Changing a nanobody against a bacterial HMA domain-containing protein

Target, a bacterial HMA domain-containing protein: MKSIVLALATALTATAAWAGEQTVIVEVTGLTCPSCPYIAADAIKSLETVQILEVDYDAAAQLARYTVTYDDDVTSAAAVATASDGFGYPGRIVGDDGS

Starting nanobody: QVQLVESGGGLVQAGGSLRLSCAASGRSISDFPNGWFRQAPGKEREIVGAIDKEGIIKYYADSVRGRVTISRDYAQNTVYLQMNSLKPEDTAVYYCAASSSDSGGDWIGEEEYDYWGQGTQVTVSS

Modelled complex:
């Protein structure tokens, strides 16, 4: 007599990660050419959920400030900030101390 | 074929504000990068600022950075240059320009721009 396979009903508690849209400003440096901010933008946009709302390119300072939105359930400020590092374009989150 | 017409120039006191408009016809402003340029008497034409095709990436020359903003109104097919804290050295003819190329080459260089408006005079009195 073969035993019937016991079906185990596992109650998966789906931890619903609430979609939390965050906005940060990433300052990206090393932008020595007019096409560089586009390359850095493509790197940042490659992350899931990430969108760029605006970029302020300061050619004389060789930097740009990217206003970026993302879902903090999927990615993080740190991931966004370092997305262009591999191209030689270091990024950082702009500090918000009220200045 | 795109036609560009600037407006909004005039005489303004130092420290004042002025908004220039660049109305485009023939094509959508979203089809190309736009630039604002200026030429003061006896000087070479210089870039004031530029906005990319998607309207996302903006550049401003150091001489105006922090004082000017480029924006677009798609419904009016118009590009704006908002200028604040105007100085006498901002006195110039201001030109709106559009690139013939959809791609971002040297989009902050004058050489990428093939379509130009007639210009609008801005005079800042001291």
């Amino acid at each position: 007599m073969k035993s019937i396979v016991l079906a185990l009903a596992t109650a998966l508690t789906a931890t619903a990660a609430w979609a939390g849209e965050q906005t940060v400003i990433v300052e990206v440096t090393g932008l020595t050419c007019p096409s560089c901010p586009y390359i850095a933008a493509d790197a940042i946009k490659s992350l899931e959920t990430v969108q760029i709302l605006e970029v302020d390119y300061d050619a004389a300072a060789q930097l740009a400030r990217y206003t970026v939105t993302y879902d903090d359930d999927v990615t993080s400020a740190a991931a966004v900030a370092t997305a262009s590092d591999g191209f030689g374009y270091p990024g950082r989150i702009v500090g918000d101390d009220g200045s | 074929q795109v036609q560009l017409v600037e407006s909004g120039g005039g005489l303004v006191q130092a420290g004042g504000s002025l908004r220039l408009s660049c109305a485009a016809s023939g094509r959508s402003i979203s089809d190309f990068p736009n630039g604002w340029f200026r030429q003061a008497p006896g000087k070479e034409r210089e870039i004031v600022g530029a906005i990319d095709k998607e309207g996302i990436i903006k550049y401003y020359a150091d001489s105006v950075r922090g004082r000017v903003t480029i924006s677009r109104d798609y419904a009016q097919n118009t590009v704006y240059l908002q200028m604040n804290s105007l100085k006498p050295e901002d006195t110039a003819v201001y030109y709106c320009a559009a690139s013939s190329s959809d791609s971002g080459g040297d989009w902050i260089g004058e050489e990428e721009y093939d379509y130009w408006g007639q210009g609008t005079q801005v005079t800042v009195s001291s």

The site combines a helical face of the target, around Pro34 and Tyr38, with a strand running from Ile52 to Asp58. The nanobody's CDR2 pairs with that strand through backbone hydrogen bonds, while CDR3 rests on the helical face. Numbering is sequential along each chain, with no antibody scheme. All structures and effects of changes are inferred from computer predictions, not measured. Each variant is compared with the working design, the best so far.

1. D52E+Y59P changes two CDR2 residues: Asp52 packs on target Tyr38, and Tyr59 on target Tyr57 and Ala59. The prediction is a far worse binder. The variant cannot be placed reliably on the target. Proline removes an aromatic ring and constrains the backbone, but either change could be responsible.

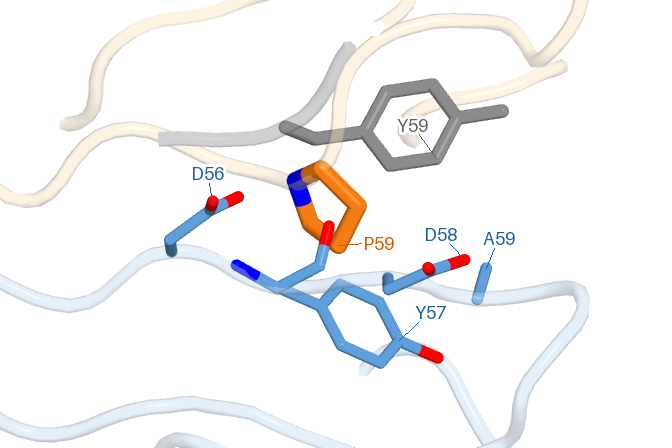
Y59P laid onto the working design's pose near target Asp56 to Ala59, with the old side chain gray, the new one orange and target residues blue. Only one of the repeated predictions is pictured each time, with dashes for its possible hydrogen bonds; the discussion ignores those that don't recur across predictions.

2. G55D+K58I also lies in CDR2. Gly55 has no stable contact, while Lys58 forms a salt bridge with target Glu54 and backbone hydrogen bonds with target Val55 and Tyr57. The pair seems to hurt predicted binding badly. No dependable pose emerges. Removing a positive charge and adding a negative one may suit this acidic strand poorly.

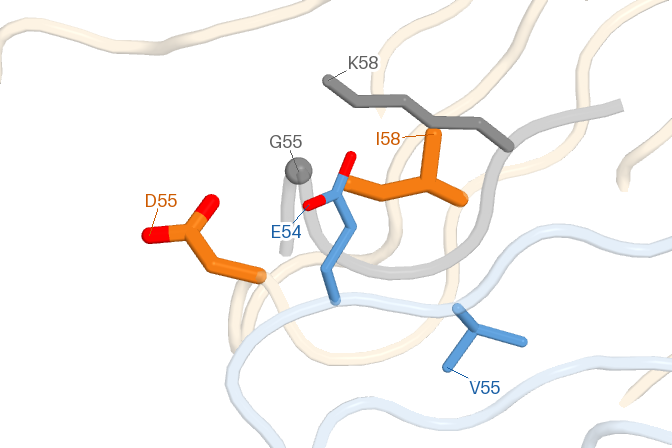
G55D+K58I with target Glu54 and Val55.

3. I56F enlarges a CDR2 residue that packs on target Glu54 and hydrogen-bonds to the backbone of target Val55. Grafting it onto the working design greatly loosens the modelled grip. The backbone bond survives, but the ring lies against target Ile52 and Val55 instead of Glu54. A compact, beta-branched side chain may fit the paired strands better.

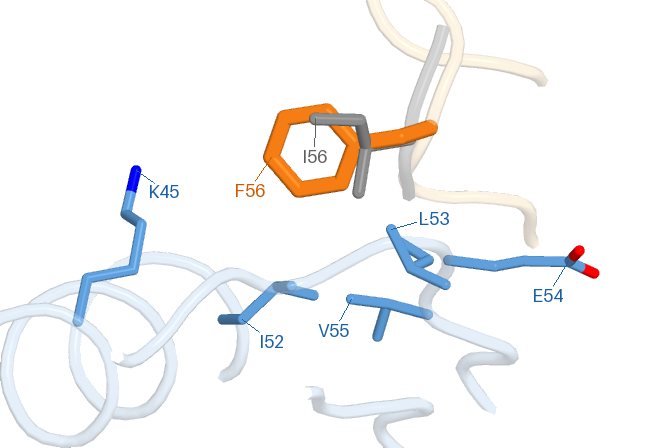
I56F with target Lys45 and Ile52 to Val55.

4. D52E+Y59R again replaces Asp52, which rests on target Tyr38, and Tyr59, which rests on target Tyr57 and Ala59. This variant is expected to bind far worse. Its position on the target is uncertain, so the cost of lengthening the acid cannot be separated from that of losing the ring.

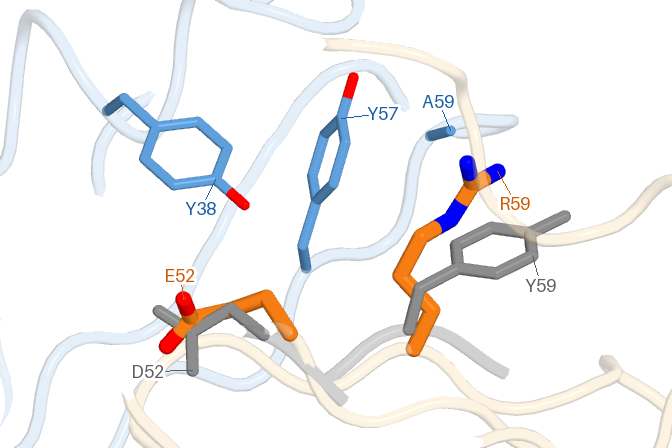
D52E+Y59R with target Tyr38, Tyr57 and Ala59.

5. G104R adds a long, positive side chain in CDR3, where glycine only grazes target Tyr38. It seems to help predicted binding. Arg104 packs on Tyr38 and forms a salt bridge with target Asp42, which together probably outweigh the repulsion from target Lys45 nearby. G104R enters the working design.

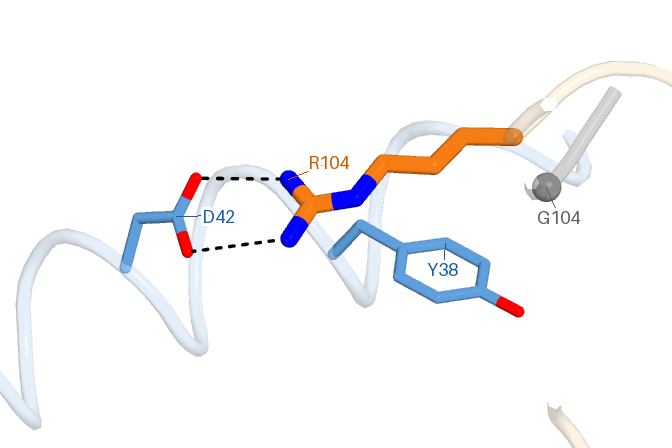
G104R with target Tyr38 and Asp42.

6. I56W replaces the isoleucine that now packs on target Ile52 and Glu54 and bonds to the Val55 backbone. The modelled grip becomes far weaker. Trp56 keeps that bond and touches target Ala41, Ile52 and Val55, while binder Asp52 and Ser103 gain hydrogen bonds to target Tyr38. As with phenylalanine, Glu54 packing disappears, suggesting that new contacts do not make up for a poor fit along the strand.

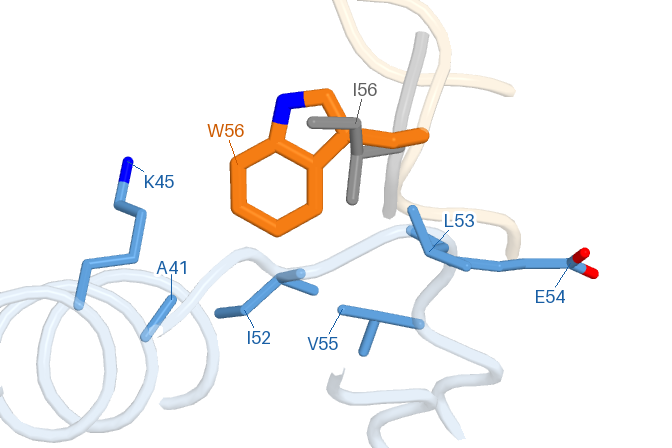
I56W with target Ala41, Lys45 and Ile52 to Val55.

7. Y59Q puts a flexible, polar side chain in place of the ring touching target Tyr57 and Ala59. The result is a worse predicted binder. Gln59 reaches only Tyr57, and among other shifts, framework Arg65 loses its hydrogen bond to that residue's backbone. The ring probably supports this end of the interface better.

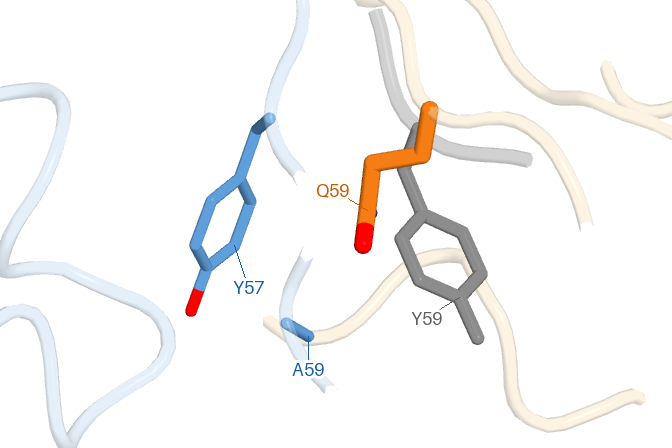
Y59Q with target Tyr57 and Ala59.

8. K58D+D106N alters Lys58, backbone-bonded to target Val55 and Tyr57, and CDR3 Asp106, which just brushes target Pro34. The pair appears very harmful to predicted binding. No reliable pose is found. An aspartate near target Glu54 and Asp56 could be repelled, though neither change is tested alone.

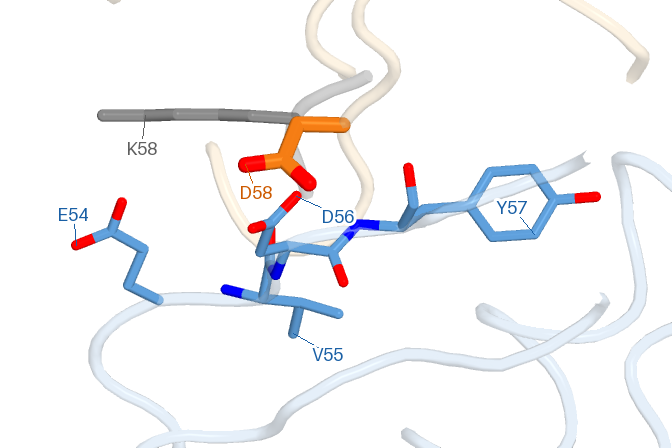
K58D laid onto the working design's pose near target Glu54 to Tyr57.

9. Y59P alone replaces the tyrosine resting on target Tyr57 and Ala59. It sharply weakens the modelled grip. Again the complex has no trustworthy pose, so proline is enough to cause this without D52E. Besides removing the ring, it probably distorts the backbone beside Lys58, which pairs with the target strand.

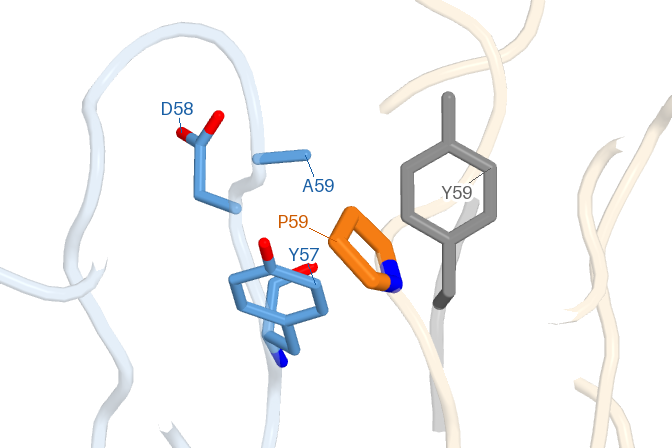
Y59P laid onto the working design's pose near target Tyr57, Asp58 and Ala59.

10. D106E lengthens the CDR3 acid that lightly touches target Pro34. The prediction is an essentially neutral change. Glu106 makes no lasting contact, suggesting that the original touch contributes little. The working design keeps Asp106.

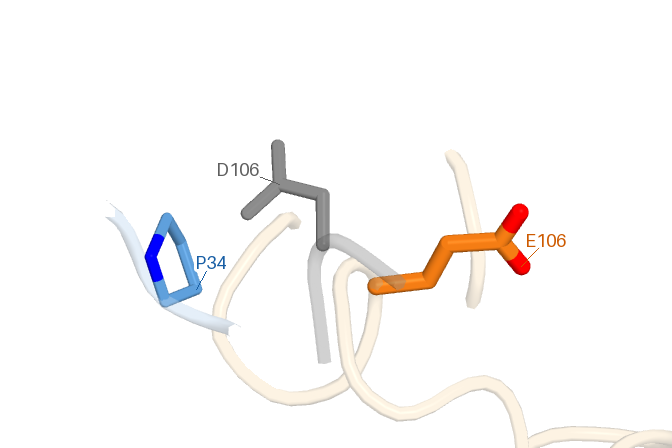
D106E with target Pro34.

11. E54S changes the binder's own Glu54, a CDR2 residue that forms a salt bridge with target Lys45. It seems hardly to matter for predicted binding. Serine has no steady contact, but binder Arg104 also ceases to sit close to Lys45. The lost attraction and relieved repulsion may cancel, or the bridge may simply be weak. Glu54 stays.

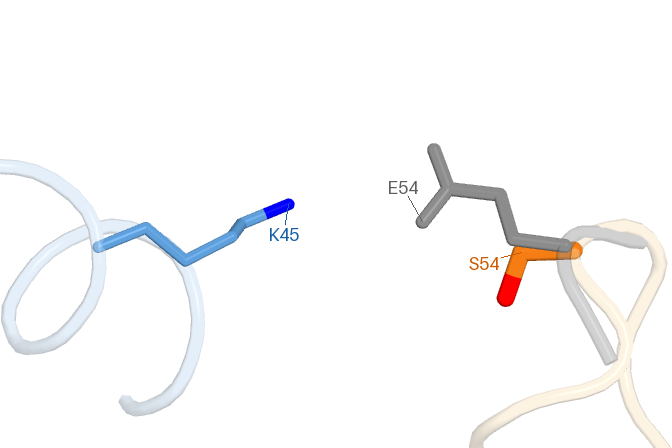
E54S with target Lys45.

12. G109S adds a small side chain at a CDR3 position with no regular target contact. The modelled grip is about unchanged. Ser109 also stays clear of the target, and binder Ile56 loses its packing on target Ile52 at little apparent cost. The change is not kept.

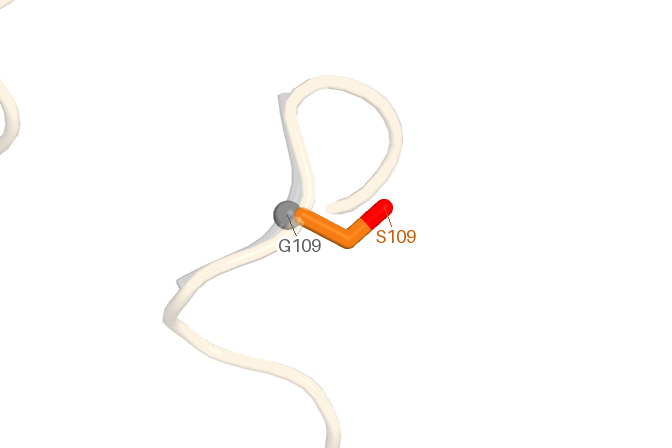
G109S, with no target residue close enough to be drawn.

13. I57F enlarges a CDR2 residue that packs on target Pro37, Tyr38 and Val55. This gives a better predicted binder. Phe57 keeps all three partners and reaches target Ala41, probably filling the hydrophobic space between helix and strand more fully. Binder Asp52 and Trp107 gain hydrogen bonds to target Tyr38, although binder Tyr59 loses its packing on target Tyr57. I57F joins G104R in the working design.

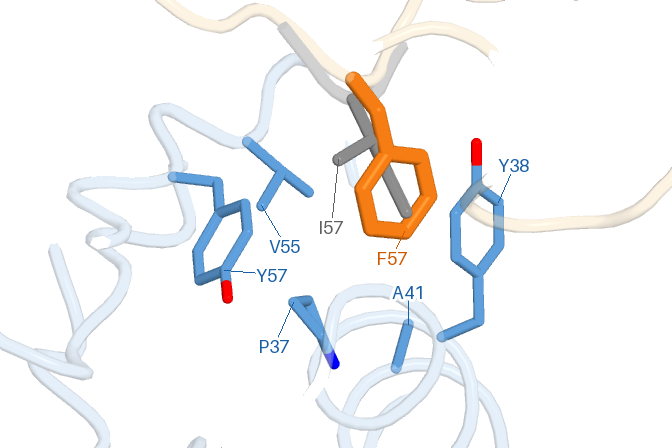
I57F with target Pro37, Tyr38, Ala41, Val55 and Tyr57.

14. I56H+R104I changes both loops. Ile56 packs on target Glu54 and bonds to the Val55 backbone; Arg104 packs on target Tyr38, bonds to its backbone and pairs with target Asp42. The combination seems to hurt predicted binding severely. His56 retains only the backbone bond, and Ile104 packs on target Ser35 and Tyr38 but cannot form a salt bridge. Binder Lys58 also loses its bridge to target Glu54. Either change may contribute.

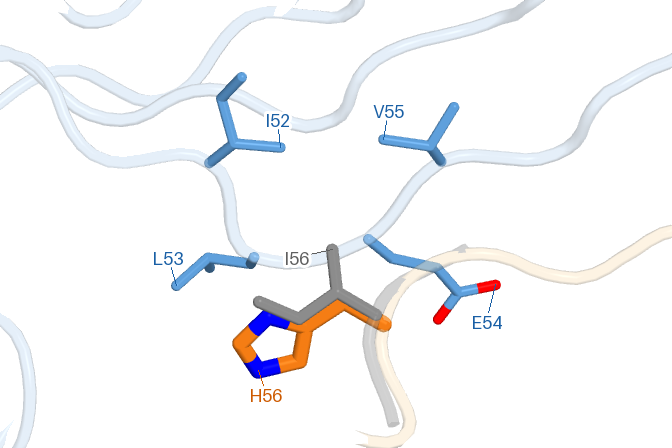
I56H with target Ile52 to Val55.

15. P33I+I56V replaces CDR1 Pro33, which has no stable target contact, and trims Ile56, which sits on target Glu54 and bonds to the Val55 backbone. Together they tighten the modelled grip. Val56 preserves both interactions, and Ile33 stays off the target. Binder Tyr59 regains target Tyr57, Ser103 packs on target Tyr38, and Trp107 trades its hydrogen bond to Tyr38 for one to the target Pro34 backbone. Either change might let the loops settle better, so neither takes sole credit. Both enter the working design.

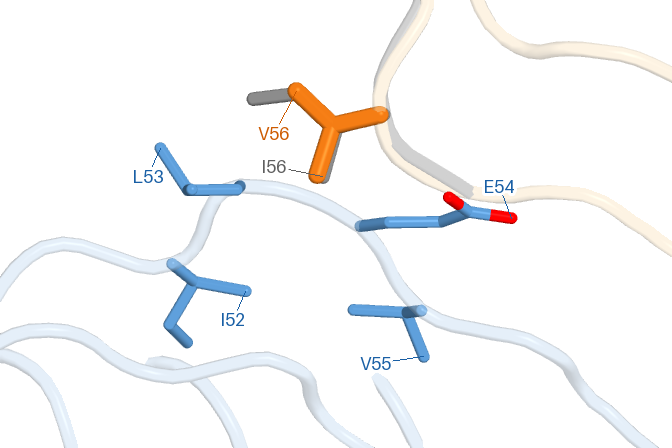
I56V with target Ile52 to Val55.

16. Y59R+D106N replaces Tyr59, packed on target Tyr57 and Ala59, and Asp106, at the edge of target Pro34. The variant is expected to bind far worse. Arg59 touches only Tyr57, and Asn106 skims target Tyr38. Binder Asp62, Ser103 and Trp107 each lose a contact too. Losing Ala59 echoes the glutamine variant, but a contribution from D106N cannot be excluded.

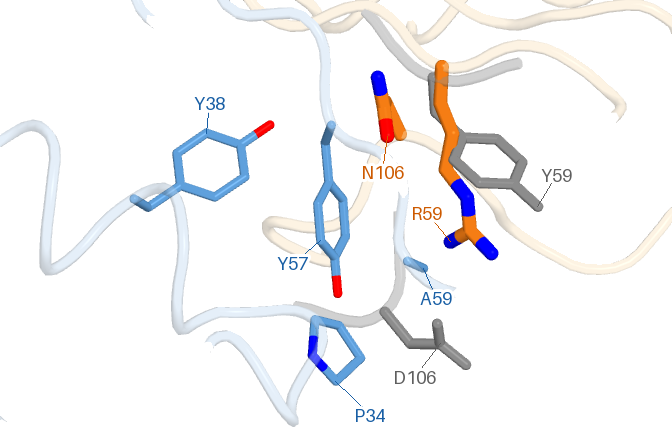
Y59R+D106N with target Pro34, Tyr38, Tyr57 and Ala59.

The best design carries P33I+I56V+I57F+G104R. It is predicted to bind far better than the start, with a confidently modelled interface.

Final nanobody: QVQLVESGGGLVQAGGSLRLSCAASGRSISDFINGWFRQAPGKEREIVGAIDKEGVFKYYADSVRGRVTISRDYAQNTVYLQMNSLKPEDTAVYYCAASSSDSRGDWIGEEEYDYWGQGTQVTVSS

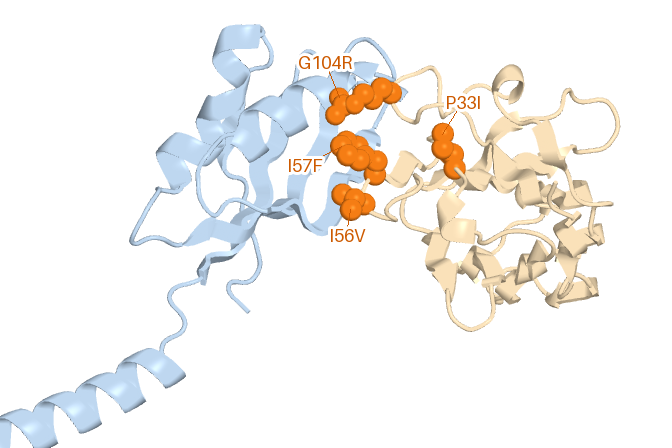
The final complex, with the target pale blue, the binder pale orange and side chains that differ from the start as orange spheres.

Against this target, the predictions favor a CDR2 that pairs its backbone with target Val55 and Tyr57. Binder position 56 suits a compact, beta-branched residue resting on target Glu54, while 57 suits phenylalanine between helix and strand. They favor keeping Lys58 near the strand's acids and Tyr59 across target Tyr57 and Ala59. Framework Arg65, never varied, adds salt bridges to target Asp56 and Asp58.

On the helical face, the predictions favor arginine at binder 104, reaching both target Tyr38 and Asp42. The unvaried Trp107 and Ile108 cover target Pro34, and binder Asp52 hydrogen-bonds to target Tyr38. Binder positions 54, 106 and 109 tolerate the modest changes tried singly. The predictions argue against bulky rings at 56 and proline or glutamine at 59. Arginine at 59 and replacing Asp52, Gly55, Lys58 or Arg104 also look unfavorable, though that evidence comes only from paired changes.